# Mutating a minibinder against a DUF3617 family protein

The target is a DUF3617 family protein from Parvularcula marina.

Target sequence: MSIFLGLLAGMTLLGQTDAGTLYARDFQGEFAPKGSCAMPTEHWVFTAREVTQGKIACQVASLSSQDGHVVVATRNCTKNGQPLPDRHYSLDLMSEDMVKVQVGETASLLQRCPTNR

Starting binder: SEEAEKAAVDREIEALFREIRALDEAFYEFLKNYFQTGYRDADASAEEYREALRELREMYEFEKRRRAQ

Nothing here was measured: every structure and every change in binding is a model's prediction.

## Binder helices 2 and 3 near target L109 and K34

Problem: Trial 1 introduces E19R and Y34W into the starting binder. Is the pair affinity-enhancing, affinity-reducing or affinity-neutral?

Solution: It is predicted to be strongly affinity-enhancing, and both mutations enter the baseline. Binder position 19, in helix 1, stays off the interface. In helix 2, W34 rests against target L109 as Y34 did, and binder F30 adds a contact with target S108. The larger ring may cover the leucine better, though neither mutation is tested alone.

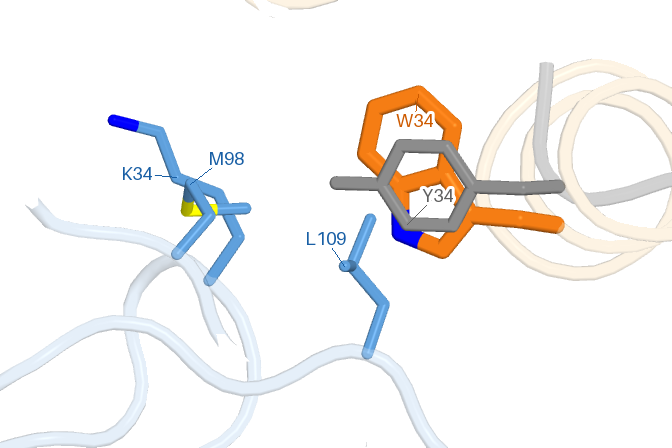
Y34W near target K34, M98 and L109, with the old side chain gray, the new one orange and the target's residues blue. These views use one predicted model apiece and draw its polar contacts as dashes; the discussion ignores those that don't recur across predictions.

Problem: Could F30V and W34I, in trial 2, weaken the interaction with the target?

Solution: Yes, it is predicted to weaken greatly, so the baseline stays. Binder F30 lies across target M94, K100, A107, S108 and L109, with binder W34 also on L109. The variant has no reliable bound structure. Smaller, branched side chains probably cannot cover these strands as the rings do.

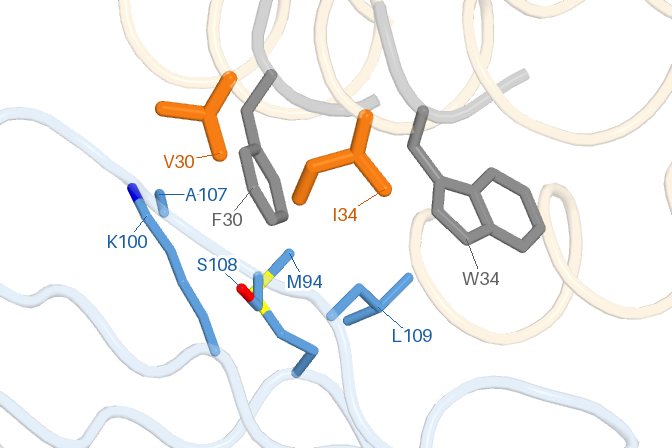
F30V and W34I laid onto the earlier pose, near target M94, K100, A107, S108 and L109.

Problem: Trial 3 brings in R18A and E55N. What happens to binding?

Solution: Predicted binding increases, and both are kept. Binder position 18 has no lasting target contact either way. In helix 3, E55 forms a salt bridge with target K34, whereas N55 only grazes target M98. The lysine finds new partners in binder E48 and Y39, and binder M59 gains target M98. This rearrangement may outweigh the contacts that binder F30, L31 and E58 lose with target S108, M94 and S95, respectively.

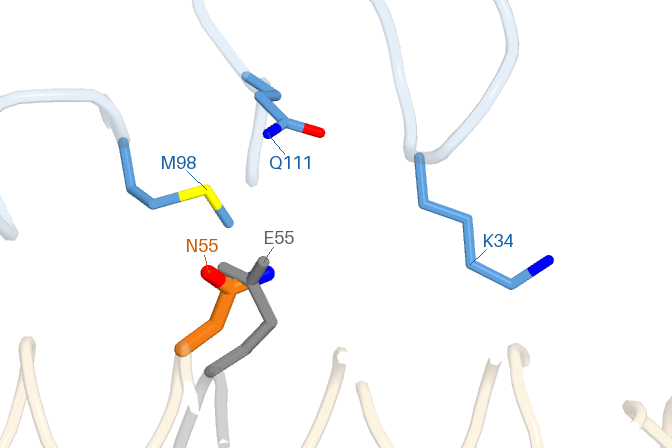
E55N near target K34, M98 and Q111.

## The target strands around M94

Problem: How should F62Y with R66N, in trial 4, be categorised?

Solution: As affinity-reducing in the prediction, and neither is kept. In binder helix 3, Y62 preserves the phenylalanine's packing on target L93, M94 and S95. Binder R66 makes a salt bridge to target D92 and a hydrogen bond to the L93 backbone, and the short, neutral N66 makes neither. That loss is the likelier cause.

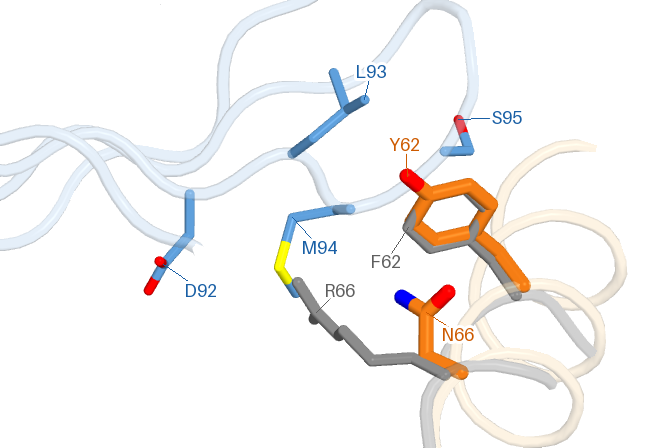
F62Y and R66N near target D92, L93, M94 and S95.

Problem: Might trial 5, with F30Y and E51F, loosen the interaction?

Solution: Yes, a large loss is expected, and the baseline is unchanged. Binder Y30 holds on to target M94, K100 and A107 but gives up L109. In helix 3, F51 exchanges the glutamate's faint contact with target K34 for packing on target Q111. The added hydroxyl may fit poorly on this largely nonpolar patch, and the lost negative charge near the lysine may also matter.

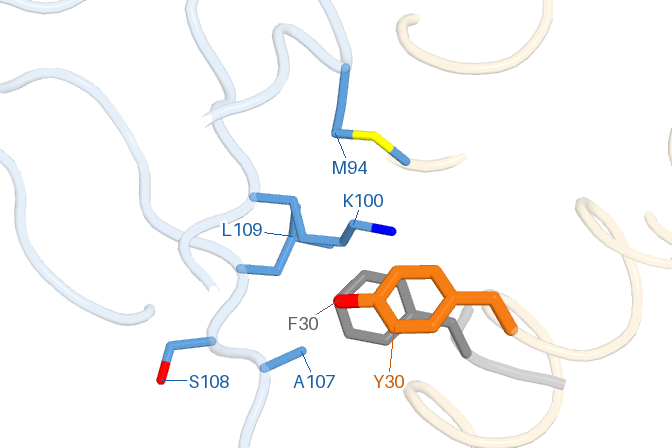
F30Y near target M94, K100, A107, S108 and L109.

Problem: Suppose trial 6 introduces F30L and F62Y. How does binding respond?

Solution: Predicted binding falls sharply, so both are dropped. Binder L30 reaches target K100, A107 and L109 but no longer M94. Binder Y62 retains the contacts of F62, and W34 picks up target M98. F62Y also appears in the milder loss of trial 4, which casts suspicion on the missing ring at position 30.

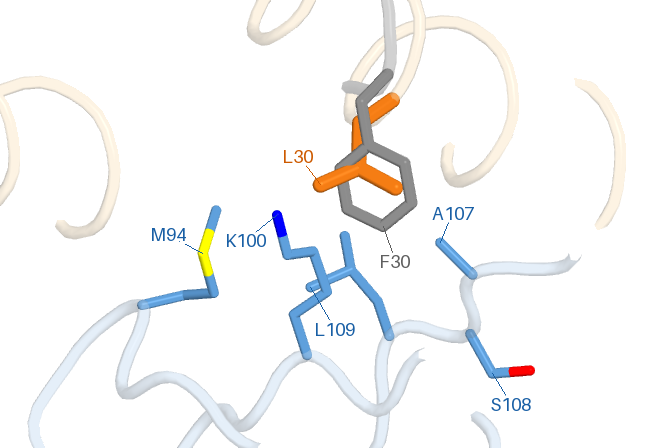
F30L near target M94, K100, A107, S108 and L109.

Problem: Trial 7 combines F30L with L31F. Which affinity category fits?

Solution: Strongly affinity-reducing, by prediction, and the baseline stands. In the baseline, binder F30 sits firmly on the target's strands, while L31 only brushes target M94 and L109. The variant cannot be placed with confidence. Moving the ring one position along helix 2 apparently does not replace it.

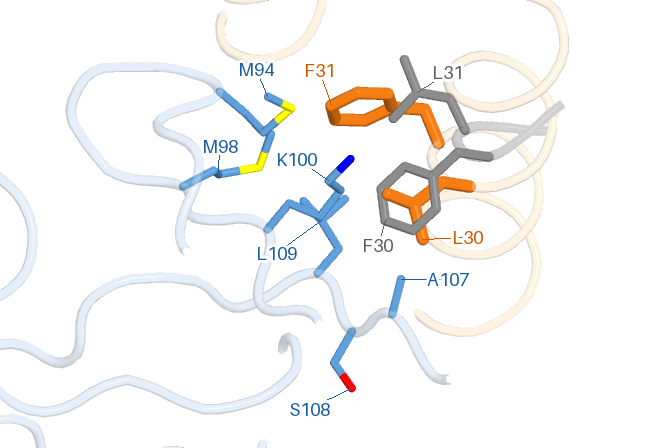
F30L and L31F near target M94, M98, K100, A107, S108 and L109.

Problem: Could Y39W and M59L weaken the interaction in trial 8?

Solution: Yes, severely, according to the model, and they are discarded. Binder Y39, in helix 2, leans on target K34, and M59, in helix 3, nestles against target M94, M98 and L109. No dependable pose emerges for the variant. Leucine may lack methionine's flexible reach, or tryptophan may crowd the lysine.

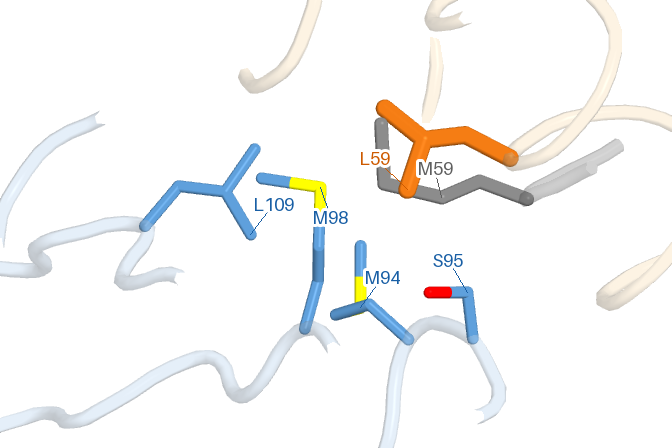
M59L near target M94, S95, M98 and L109.

## Target K34 and the strand from D92 to S95

Problem: What happens to binding when trial 9 adds F27I and Y39Q?

Solution: It is predicted to decrease steeply, leaving the baseline in place. The helix 2 rings of binder F27 and Y39 rest on target M94 and K34, respectively. With both replaced, the binding pose is uncertain. Flat rings suit the long side chains of methionine and lysine, so either loss could be responsible.

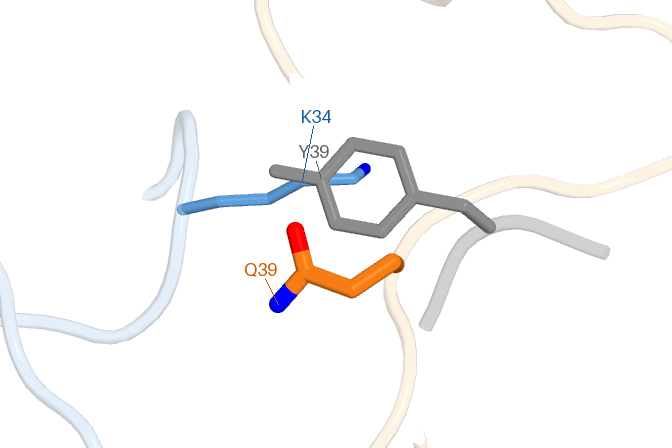
Y39Q laid onto the earlier pose, near target K34.

Problem: Are E51M and F62Q, in trial 10, affinity-enhancing, affinity-reducing or affinity-neutral?

Solution: They are computed to be strongly affinity-reducing and are not retained. Binder E51 hardly meets target K34, whereas F62 covers target L93, M94 and S95. The variant yields no trustworthy complex. Losing the ring seems the larger disturbance, though the pairing leaves that unproven.

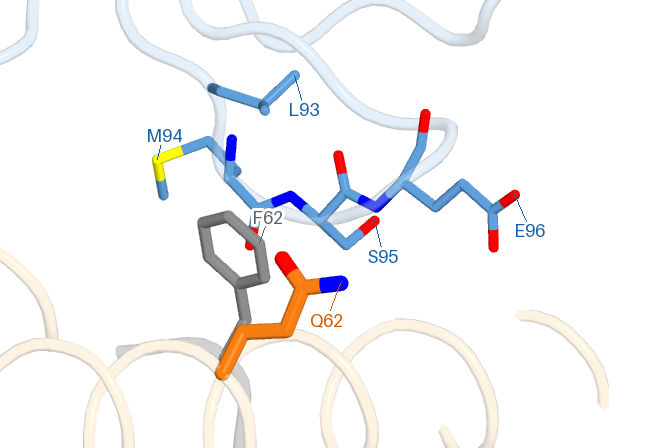
F62Q laid onto the earlier pose, near target L93, M94, S95 and E96.

Problem: Could trial 11, with G38A and E51F, weaken the interaction?

Solution: Yes, weaker binding is predicted, and the baseline holds. In binder helix 2, A38 turns glycine's glancing contact with target K34 into a backbone hydrogen bond. Binder F51 leaves that lysine and just skims target Q111. The contacts do not readily explain the loss, although every trial removing the charge of E51 has fared worse.

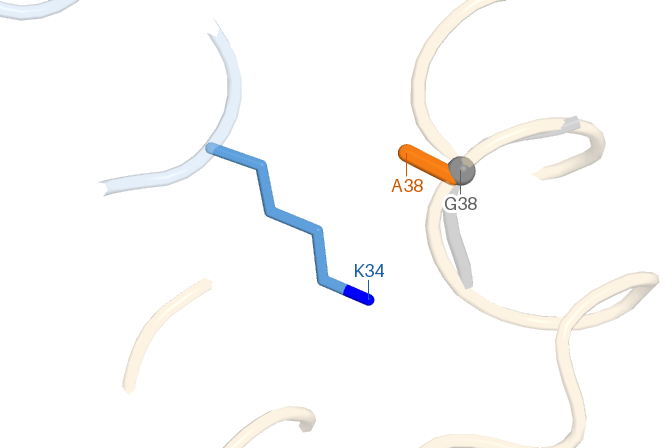
G38A near target K34.

Problem: Trial 12 introduces L16A and R66K. What becomes of binding?

Solution: Predicted binding stays about the same, and the baseline is not replaced. Binder position 16, in helix 1, remains away from the target. K66 reproduces the arginine's salt bridge to target D92 and its hydrogen bond to the L93 backbone. Unlike asparagine, lysine seems to supply enough length and charge.

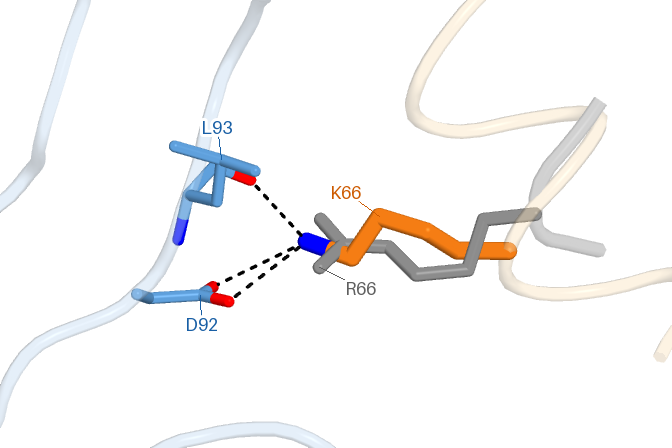
R66K near target D92 and L93.

Problem: Where does trial 13, with F62H and R66K, fall among the affinity categories?

Solution: It is predicted to be affinity-enhancing, and both mutations join the baseline. Where binder F62 packs on target L93, M94 and S95, H62 packs on D92 and M94 and hydrogen-bonds to D92. Binder K66 keeps the D92 salt bridge, but loses the L93 backbone bond and approaches the similarly charged target K100.

Elsewhere, binder R54 pairs with target D97, W34 gains target M98, and F30 trades target M94 for S108. Histidine offers a ring and a polar partner for aspartate together. Given trial 12, it is the likelier source of the gain, though it is never tested alone.

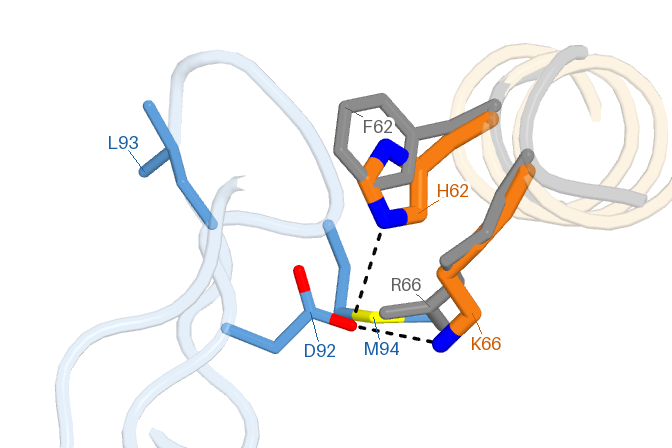
F62H and R66K near target D92, L93 and M94, with the old binder laid onto the new pose.

## The target loops at K34 and E96

Problem: Could G38T and S45P, in trial 14, weaken the interaction?

Solution: Yes, the predicted drop is large, and neither is adopted. In the current baseline, binder G38 makes a backbone hydrogen bond to target K34, which T38 replaces with packing. Binder position 45, in a loop, makes no stable target contact before or after. Threonine may disturb the lysine's fit, or proline may strain the loop.

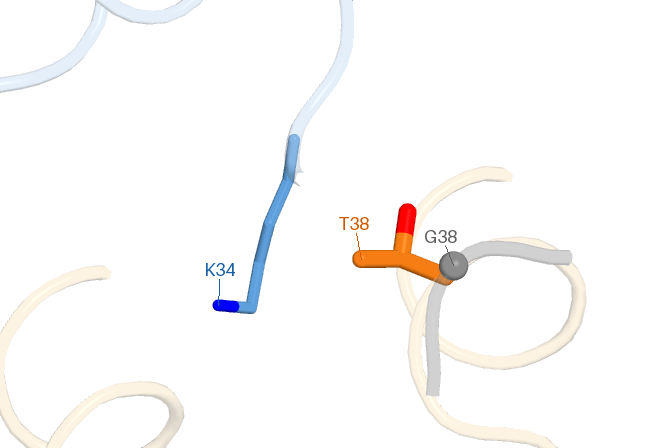
G38T near target K34.

Problem: If trial 15 pairs G38T with E58A, what happens to binding?

Solution: It decreases in the prediction, so the baseline remains. Binder T38 again swaps the hydrogen bond to target K34 for packing. In helix 3, E58 rests on target S95 and hydrogen-bonds to the E96 backbone, despite that residue's like charge. A58 only grazes target M94 and S95.

Binder F30 shifts from target S108 to M94 and H62 gains contacts with target L93 and the M94 backbone, while the binder's W34 loses target M98 and R54 loses target D97. The lost polar links probably outweigh any relief of repulsion.

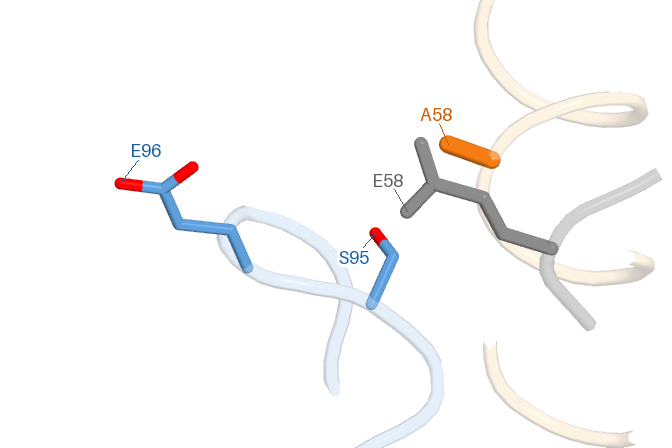
E58A near target S95 and E96.

Problem: How are F17L and E58A, in trial 16, best categorised?

Solution: As strongly affinity-reducing in the model, and both are set aside. Binder A58 touches target S95 but lacks the bond to the E96 backbone. Binder Y39 and E48 release target K34, while binder W34 gains target K34 and Q111, and F35 gains target M98. Position 17 stays off the interface, so any effect of F17L is presumably indirect, perhaps through the binder's own packing.

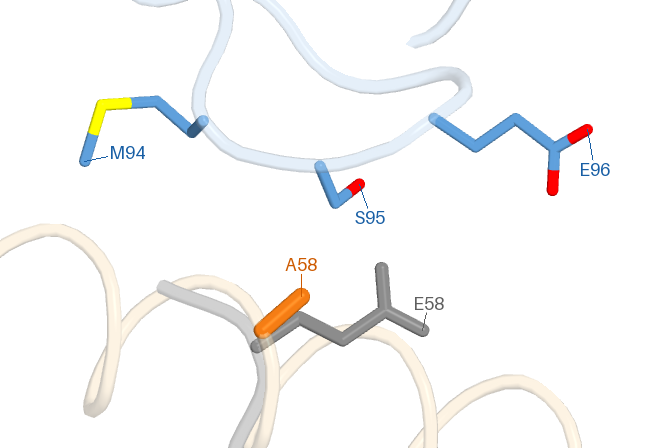
E58A near target M94, S95 and E96.

Problem: Might E58D and E63F weaken the interaction in trial 17?

Solution: Yes, the model expects weaker binding, and the baseline is retained. Binder D58 keeps the charge but loses the bond to the target E96 backbone, only brushing M94 and S95. Further along helix 3, F63 loses the glutamate's marginal contact with target M94. The links from binder R54, N55 and H62 to target D97, S95 and D92, respectively, also break, although H62 bonds to the target L93 backbone. Aspartate, like alanine, may simply be too short at position 58.

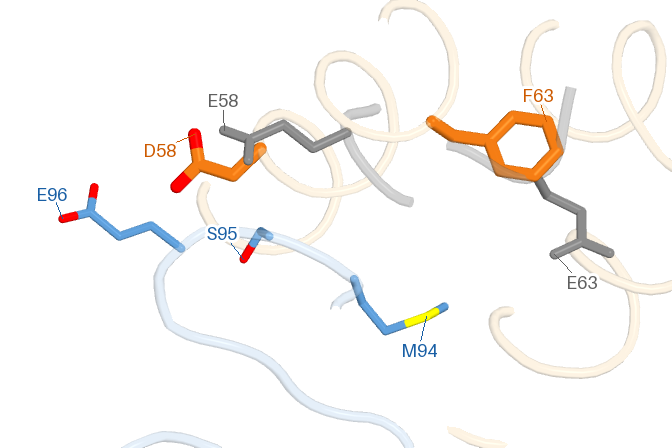
E58D and E63F near target M94, S95 and E96.

## The whole interface

The best design comes from trial 13 and carries R18A, E19R, Y34W, E55N, F62H and R66K. It has a confidently modelled interface and is predicted to bind far better than the starting binder.

Final binder: SEEAEKAAVDREIEALFARIRALDEAFYEFLKNWFQTGYRDADASAEEYREALRNLREMYEHEKRKRAQ

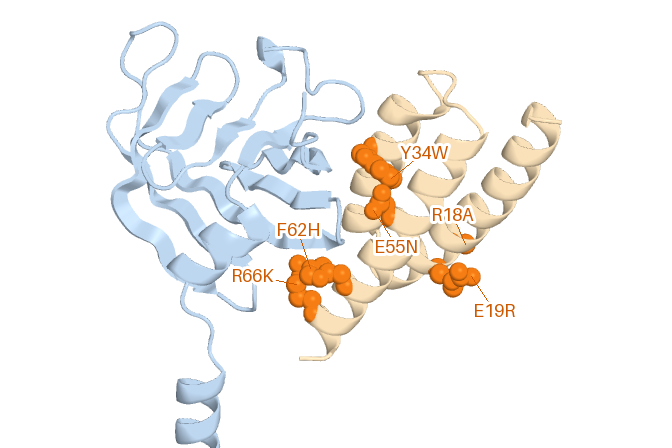
The final complex, with the target pale blue, the binder pale orange and the side chains that differ from the start as orange spheres.

The predictions favor large nonpolar side chains over the target's strands: binder F27 on target M94, F30 across K100 and A107 to L109, W34 on M98 and L109, and M59 on M94, M98 and L109.

Around that centre, they favor polar partners. Target K34 takes the backbone of binder G38, the ring of Y39 and the charge of E48. Target D92 takes a histidine at binder position 62 and a long, positive side chain at 66. Binder R54, N55 and E58 meet target D97, S95 and the E96 backbone, respectively.

Since the mutations come in pairs, individual blame is uncertain. Still, the predictions argue against replacing binder F30, Y39 or M59, enlarging G38, making E51 nonpolar, shortening E58, or removing the ring at 62 or the positive charge at 66.